The target is a DNA-binding domain protein from unclassified Caudoviricetes.

Target sequence, possibly a single domain of the protein: MNNEEVISLIKIYIDDHFAGSQSQYAESMNVSPQFVSAVLRNKKSPSKQMMEHIGVEKIVTTSYKSK

Starting nanobody, numbered sequentially along the chain: EVQLQASGGGLVQAGGSLRLSCAASRSISNSNSMGWYRQAPGKQRELVASILGSGNTVYPDSVKGRFAISRDNAENTVYLQMNSLKPEDTAVYYCNTFLRGRKSFWGQGTQVTVSS

Predicted structure:
């Protein structure tokens, strides 16, 4: 799942549960409305609570290749 | 689709308690989150409690320490225990869930009225 798909799920959640109100969603997630806007513009990663409410988690992987 | 029915509201004096129930029409064991929301006349709907798939709970400061959400997956039911109720808690209370790829519908809420 890429960043755009995660953002789409967050938009669906905001629409379904807060009638599109980013300010009410932000208050519920204990973040600023500015932070929510930045997440929706793909400028910042969602908070842990924002991800957990839609059932996603951030995975960091490491790989190596020979030169 | 998931249908949710909230019940248990009523008239209570300030300082009193109520326990709300939310029965789901389908299994909620796969829900990413379950939440209680409220809407007072002329106000926007706000989250008052959520329980996540991890079991973690989230509350806004306005109810933290007074409200407690819990979930019984075997009974497909979510509860909201409301203690130390205040007149500003007066609202219609709704429950809903989030499942990826499924649409949920807001059912009728249950009226909670807290008198001074």
């Amino acid at each position: 799942m890429n960043n755009e798909e995660v953002i789409s799920l967050i938009k669906i959640y905001i629409d379904d549960h807060f009638a599109g109100s980013q300010s009410q969603y932000a208050e519920s997630m204990n973040v600023s409305p500015q932070f929510v806007s930045a997440v929706l513009r793909n400028k910042k990663s969602p908070s842990k609570q924002m991800m957990e409410h839609i059932g996603v988690e951030k995975i960091v992987t490491t790989s190596y290749k020979s030169k | 689709e998931v249908q949710l029915q909230a019940s248990g509201g009523g008239l209570v004096q300030a300082g009193g308690s109520l326990r709300l129930s939310c029965a789901a029409s389908r299994s909620i064991s796969n829900s990413n989150s379950m939440g209680w929301y409220r809407q007072a006349p002329g106000k926007q709907r706000e989250l008052v409690a959520s329980i996540l798939g991890s079991g973690n709970t989230v509350y806004p400061d306005s109810v933290k320490g007074r409200f407690a959400i819990s979930r019984d997956n075997a009974e497909n039911t979510v509860y909201l225990q409301m203690n130390s109720l205040k007149p500003e808690d007066t609202a219609v209370y709704y429950c809903n869930t989030f499942l990826r790829g499924r649409k949920s519908f807001w059912g009728q809420g249950t009226q909670v009225t807290v008198s001074s």

All structures and binding changes here are computer predictions, not laboratory measurements.

What does p.Asn30Gly do in the binder's CDR1, where Asn30 has no stable contact with the target?

Prediction: The mutation is computed to be about neutral, and the starting design remains the current lead. Gly30 is also out of contact, which probably explains the indifference, although binder Asn96 stops resting against target His17.

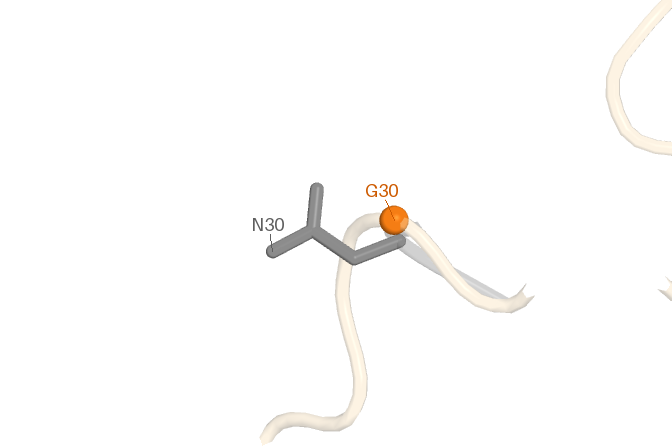
The p.Asn30Gly site, with no target residue near enough to draw; close-ups show the old side chain in gray, the new in orange and target residues in blue. Each close-up shows one of several predicted models, with close polar atoms joined by dashes; only those that persist from model to model count as bonds in the text.

How does p.Phe98His fare in CDR3, where the binder's Phe98 nestles against target Tyr13, His17 and Ile54?

Prediction: This mutant underperforms in silico and cannot be placed reliably on the target. Histidine keeps a flat ring but is smaller and more polar, so this patch likely prefers the hydrophobic face of phenylalanine.

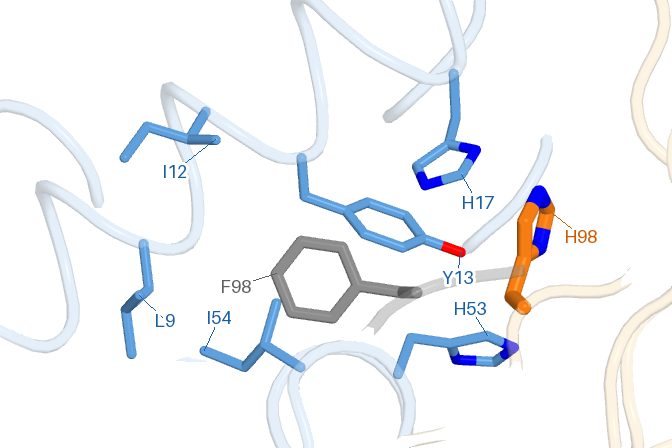
The p.Phe98His mutation beside target Tyr13, His17 and Ile54.

What if p.Phe98Ile is paired with p.Arg100Tyr, changing that same ring and a CDR3 arginine that lies against target Leu9?

Prediction: The pair is computed to be unfavorable, with no dependable binding arrangement. Branched isoleucine may cover the patch less well than a flat ring, but the tyrosine could also be responsible.

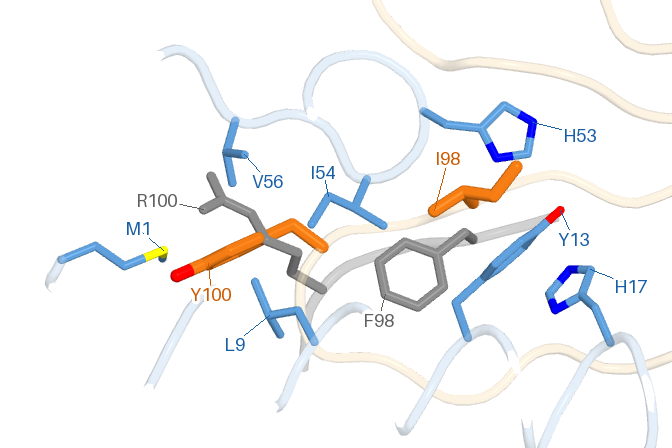
The p.Phe98Ile and p.Arg100Tyr mutations with target Leu9, Tyr13, His17 and Ile54.

What comes of p.Met34Asn in CDR1 with p.Ser104Thr in CDR3, when neither original residue consistently touches the target?

Prediction: The mutant outperforms the starting design in silico and becomes the current lead. Asn34 stays out of contact, while Thr104 hydrogen-bonds to target Asp16 and sits against Asp16 and His17. Binder Asn32, Asn56 and Asn96 gain hydrogen bonds to the target's Ile54 backbone, Glu52 and His17, respectively. Asn96 no longer packs against His17, binder Thr97 loses its backbone bond to that residue, and Arg100 leaves target Leu9. Threonine's hydroxyl and extra methyl plausibly suit this polar helix surface, though an indirect effect of Asn34 cannot be excluded.

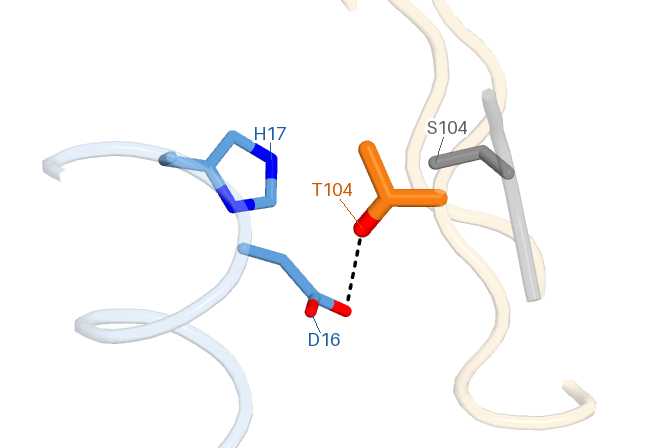
The p.Ser104Thr mutation next to target Asp16 and His17.

How do p.Leu52Lys and p.Ser54Asn play out in CDR2, where the binder's Leu52 leans on target Glu52 and His53 and its Ser54 only grazes Glu52?

Prediction: Together they are computed to be strongly unfavorable, and the binder's position becomes uncertain. Lysine might seem a natural partner for glutamate, but leucine's compact nonpolar surface may matter more here. The asparagine's share is unknown.

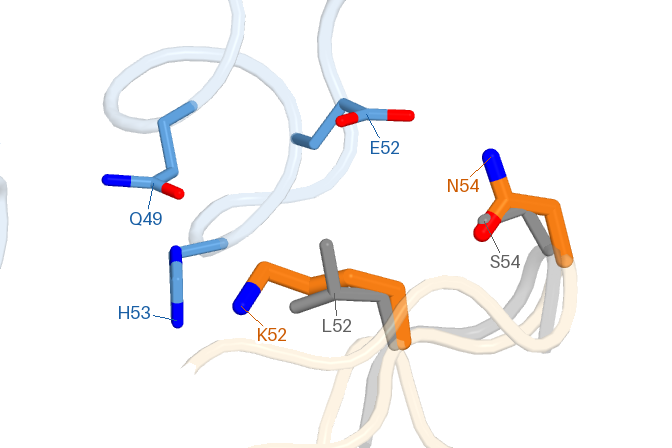
The p.Leu52Lys and p.Ser54Asn mutant, overlaid on the earlier pose, near target Gln49, Glu52 and His53.

What happens with p.Ser33Ala and p.Val58Ala? The binder's Ser33, in CDR1, touches target His53 and hydrogen-bonds to its backbone, while Val58, in CDR2, contacts target Gln49 and His53.

Prediction: This mutant underperforms by a wide margin in silico, and no reliable complex emerges. Removing a hydroxyl and trimming a hydrophobic side chain probably weakens the hold around His53, though either mutation might dominate.

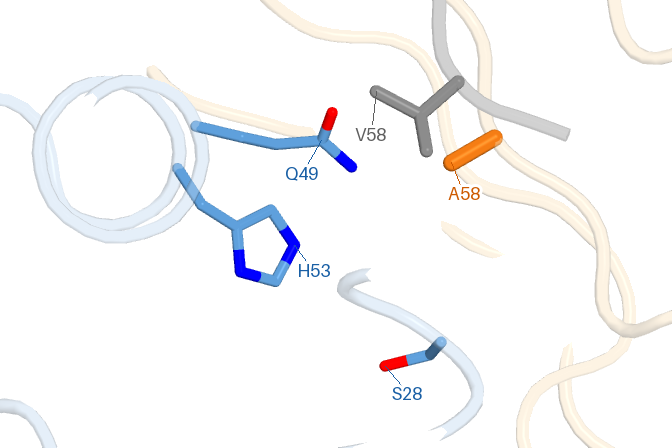
The p.Val58Ala mutation facing target Ser28, Gln49 and His53.

What is the effect of p.Asn32Ile, at a CDR1 residue that lies against target Ile54 and Gly55 and hydrogen-bonds to the Ile54 backbone?

Prediction: The mutation is computed to be favorable, giving a new current lead. Ile32 covers target His53, Ile54 and Gly55. Binder Phe98 now reaches His53, and binder Arg102 hydrogen-bonds to the backbone of Ile54 and Gly55. Meanwhile, binder Ser33 loses its bond and close fit with His53, and Asn56 its bond to target Glu52. A nonpolar side chain seems to suit this helix end, with arginine taking over the backbone bonding.

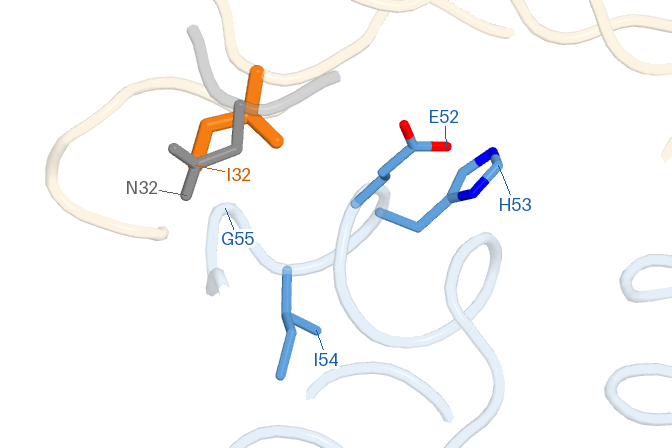
The p.Asn32Ile mutation against target His53, Ile54 and Gly55.

How does the binder respond to p.Ser33Asp, now that Ser33 only brushes target Tyr13 and His53?

Prediction: A heavily unfavorable change is computed, with the docking left unresolved. Even a lightly touching position may be too enclosed for a charge. Aspartate is costly to strip of water and could be repelled by nearby backbone oxygens.

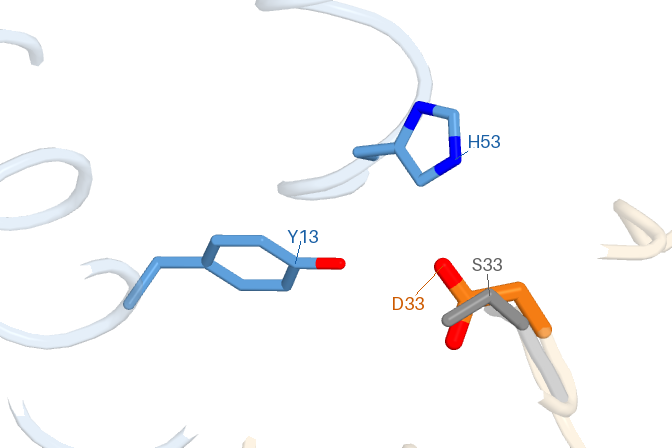
The p.Ser33Asp mutant, overlaid on the earlier pose, with target Tyr13 and His53.

What about p.Tyr59Trp in CDR2, where the binder's tyrosine makes only glancing contact with target Asn30?

Prediction: The mutant underperforms the current lead in silico. Trp59 skims Asn30 just as lightly, so the contacts do not explain the decline.

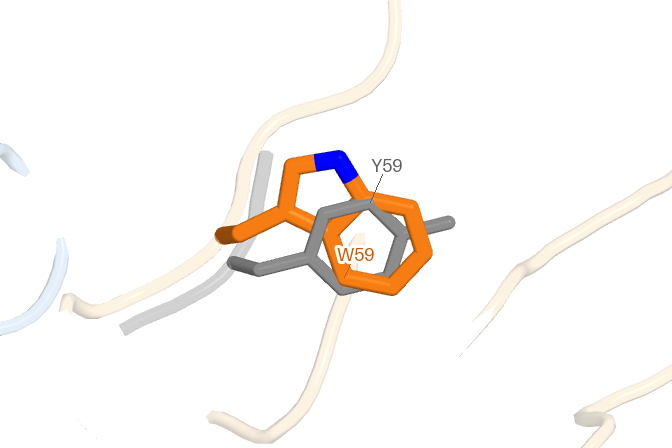
The p.Tyr59Trp site, with no target residue near enough to draw.

How does p.Ile32Leu compare, swapping in an isomer where the binder's isoleucine spans target His53, Ile54 and Gly55?

Prediction: Leucine is computed to be unfavorable. It keeps only the contact with Gly55. Shape therefore seems to matter as well as hydrophobicity, with isoleucine's branch close to the backbone fitting this surface better.

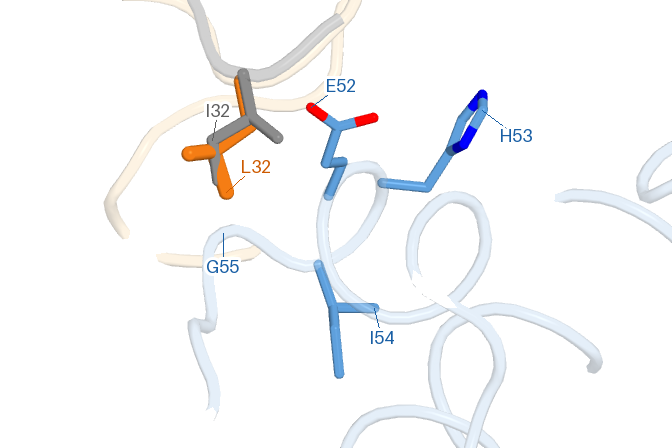
The p.Ile32Leu mutation by target His53, Ile54 and Gly55.

What follows from p.Ile32Tyr with p.Phe98Leu, replacing that isoleucine and the binder ring that now meets target Tyr13, His17, His53 and Ile54?

Prediction: In silico, the mutant underperforms severely and has no trustworthy placement. Tyrosine may be too bulky for the helix end, and leucine lacks the flat face of Phe98. Both ideas fit the earlier mutants, but the effects cannot be separated.

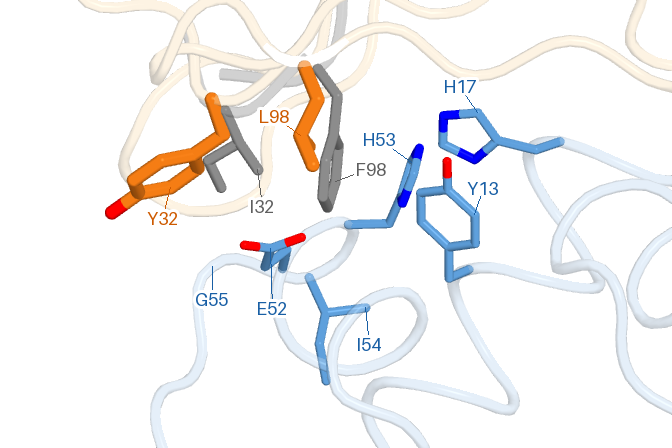
The p.Ile32Tyr and p.Phe98Leu mutant, overlaid on the earlier pose, with target Tyr13, His17, His53 and Ile54.

What do p.Leu52Gln and p.Val58Ser do in CDR2, where leucine rests on target Glu52 and His53, and valine on target Gln49 and His53?

Prediction: The combination is computed to be very unfavorable. Gln52 keeps leucine's neighbors and adds a hydrogen bond to His53, while Ser58 trades valine's packing for a hydrogen bond to Gln49. Binder Ile32 loses touch with His53. These exposed bonds, which compete with water, probably cannot make up for the lost nonpolar cover.

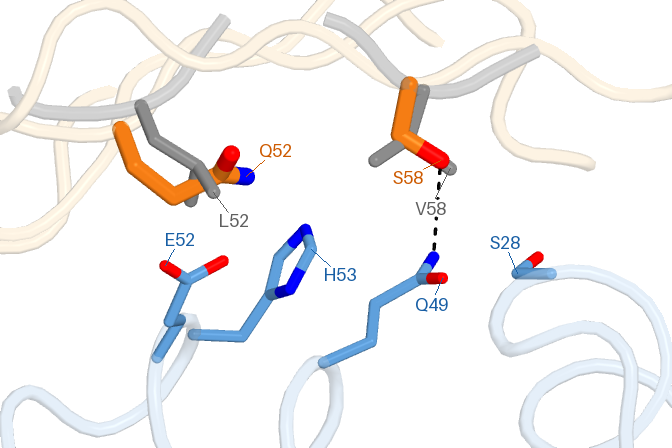
The p.Leu52Gln and p.Val58Ser mutations around target Gln49, Glu52 and His53.

Where do p.Ser33Thr and p.Val58Leu leave the binder, given that Ser33 grazes target Tyr13 and His53, and Val58 sits against target Gln49 and His53?

Prediction: This mutant outperforms the current lead in silico and replaces it. Thr33 settles against His53, and Leu58 keeps valine's partners while extending to target Met29. Binder Ile32 and Phe98 give up their contacts with His53. Each new side chain adds a carbon, plausibly filling space around that histidine, but neither can be credited alone.

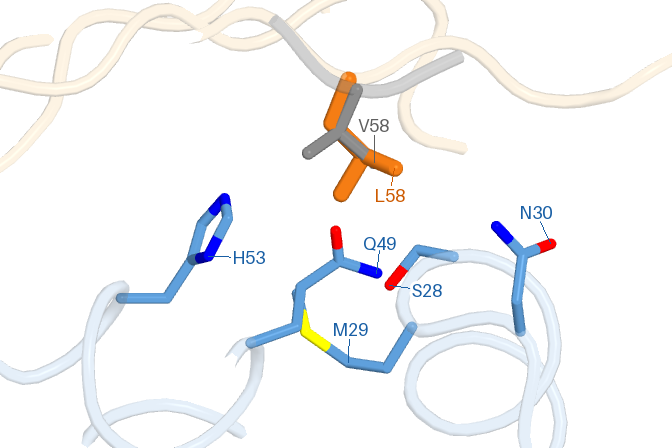
The p.Val58Leu mutation among target Met29, Gln49 and His53.

What results from p.Ser50His and p.Leu52Pro in CDR2, where the binder's Ser50 hydrogen-bonds to target His53 and its Leu52 lies along target Glu52 and His53?

Prediction: The computed effect is sharply unfavorable, and the binding mode is unclear. Histidine may crowd a space suited to serine, while proline removes leucine's reach and could distort the loop.

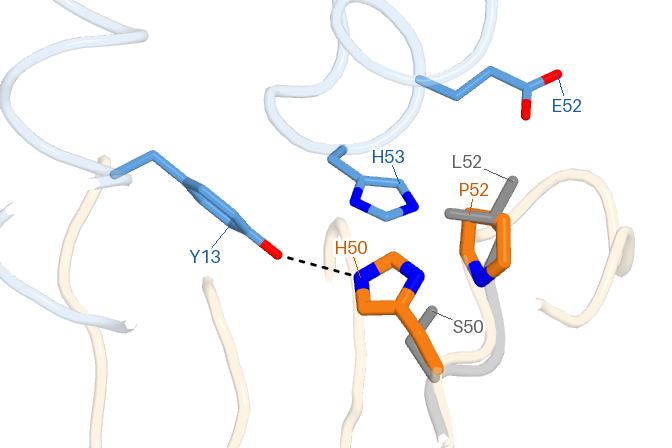
The p.Ser50His and p.Leu52Pro mutations near target Tyr13, Glu52 and His53.

How does p.Gly53Ser fare at a CDR2 position with no persistent target contact?

Prediction: The mutant performs about the same in silico, and the current lead stands. The binder's Ser53 also stays clear of the target, so the small side chain appears to be tolerated without contributing.

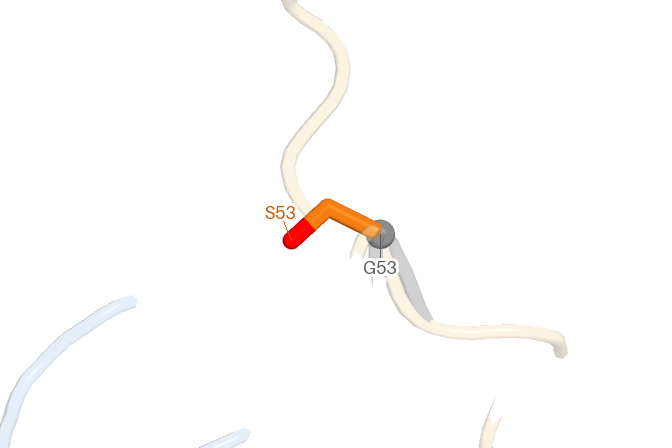
The p.Gly53Ser site, with no target residue near enough to draw.

And p.Lys103Arg, at a CDR3 residue that does not steadily engage the target?

Prediction: The computed outcome is essentially unchanged, so the mutation is not carried forward. Arginine preserves the charge and finds no lasting partner, which likely accounts for the tie.

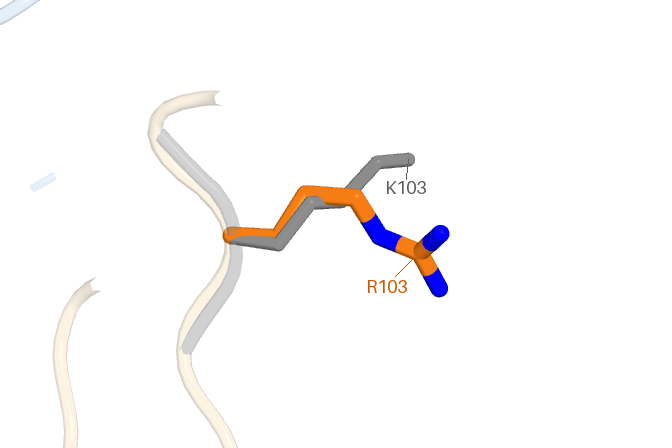
The p.Lys103Arg site, with no target residue near enough to draw.

What happens with p.Asn96Asp and p.Thr104Ser in CDR3, where Asn96 hydrogen-bonds to target His17 and Thr104 now simply rests against it?

Prediction: The pair underperforms in silico. Asp96 and Ser104 both hydrogen-bond to His17, but Thr104's packing is gone, and binder Trp106 loses its bond to the backbone of target Asp16. The missing methyl may be responsible, or the new negative charge in the neighborhood of Asp16.

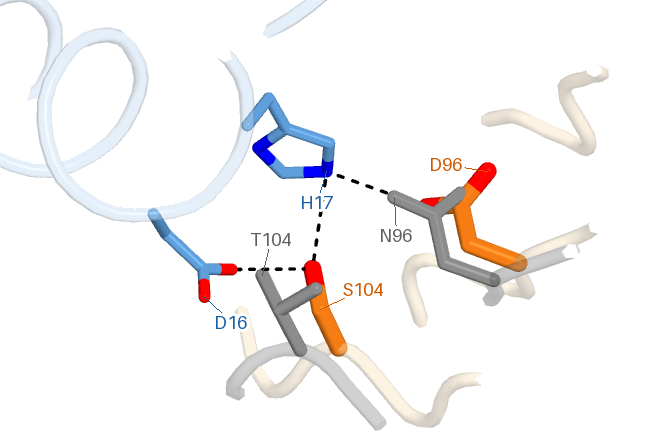
The p.Asn96Asp and p.Thr104Ser mutations with target Asp16 and His17.

The best design overall carries p.Asn32Ile, p.Ser33Thr, p.Met34Asn, p.Val58Leu and p.Ser104Thr. It far outperforms the starting nanobody in silico, though its interface is predicted with only moderate confidence.

Final sequence: EVQLQASGGGLVQAGGSLRLSCAASRSISNSITNGWYRQAPGKQRELVASILGSGNTLYPDSVKGRFAISRDNAENTVYLQMNSLKPEDTAVYYCNTFLRGRKTFWGQGTQVTVSS

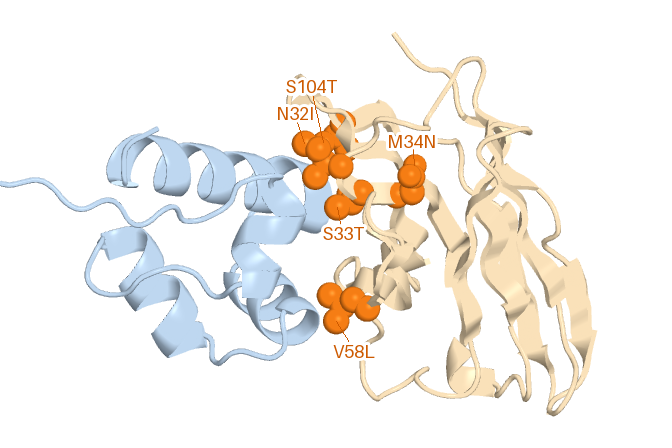
The whole final complex, with the target in pale blue, the binder in pale orange and side chains that differ from the start as orange spheres.

For this target, the predictions favor close-fitting, uncharged side chains around its His53 and His17. Near His53, that means binder Thr33, a small hydrogen-bonding Ser50, and leucines at 52 and 58, the latter reaching target Met29. Binder Ile32 covers target Ile54 and Gly55, while Arg102 bonds to their backbone and touches target Leu9. An aromatic, nonpolar Phe98 bridges target Tyr13, His17 and Ile54. At His17, the favored design uses neutral Asn96 for a hydrogen bond and Thr104 for packing.

The binder's framework also contributes, though these positions are not varied. Tyr37 and Leu47 flank target Phe18, Gln44 bonds to target Ser21, and Arg45 and Trp106 bond to the backbone of target His17 and Asp16, respectively. Binder Glu46 sits near the like-charged target Glu27, a possible weak spot.

The predictions argue against aspartate at binder position 33, leucine at 32, tryptophan at 59 and the tested replacements of Phe98. From paired mutations only, they also discourage giving up Leu52, putting a small or polar residue at 58, or combining Asp96 with Ser104. Extra hydrogen bonds appear to be a poor exchange for snug nonpolar contact on this surface.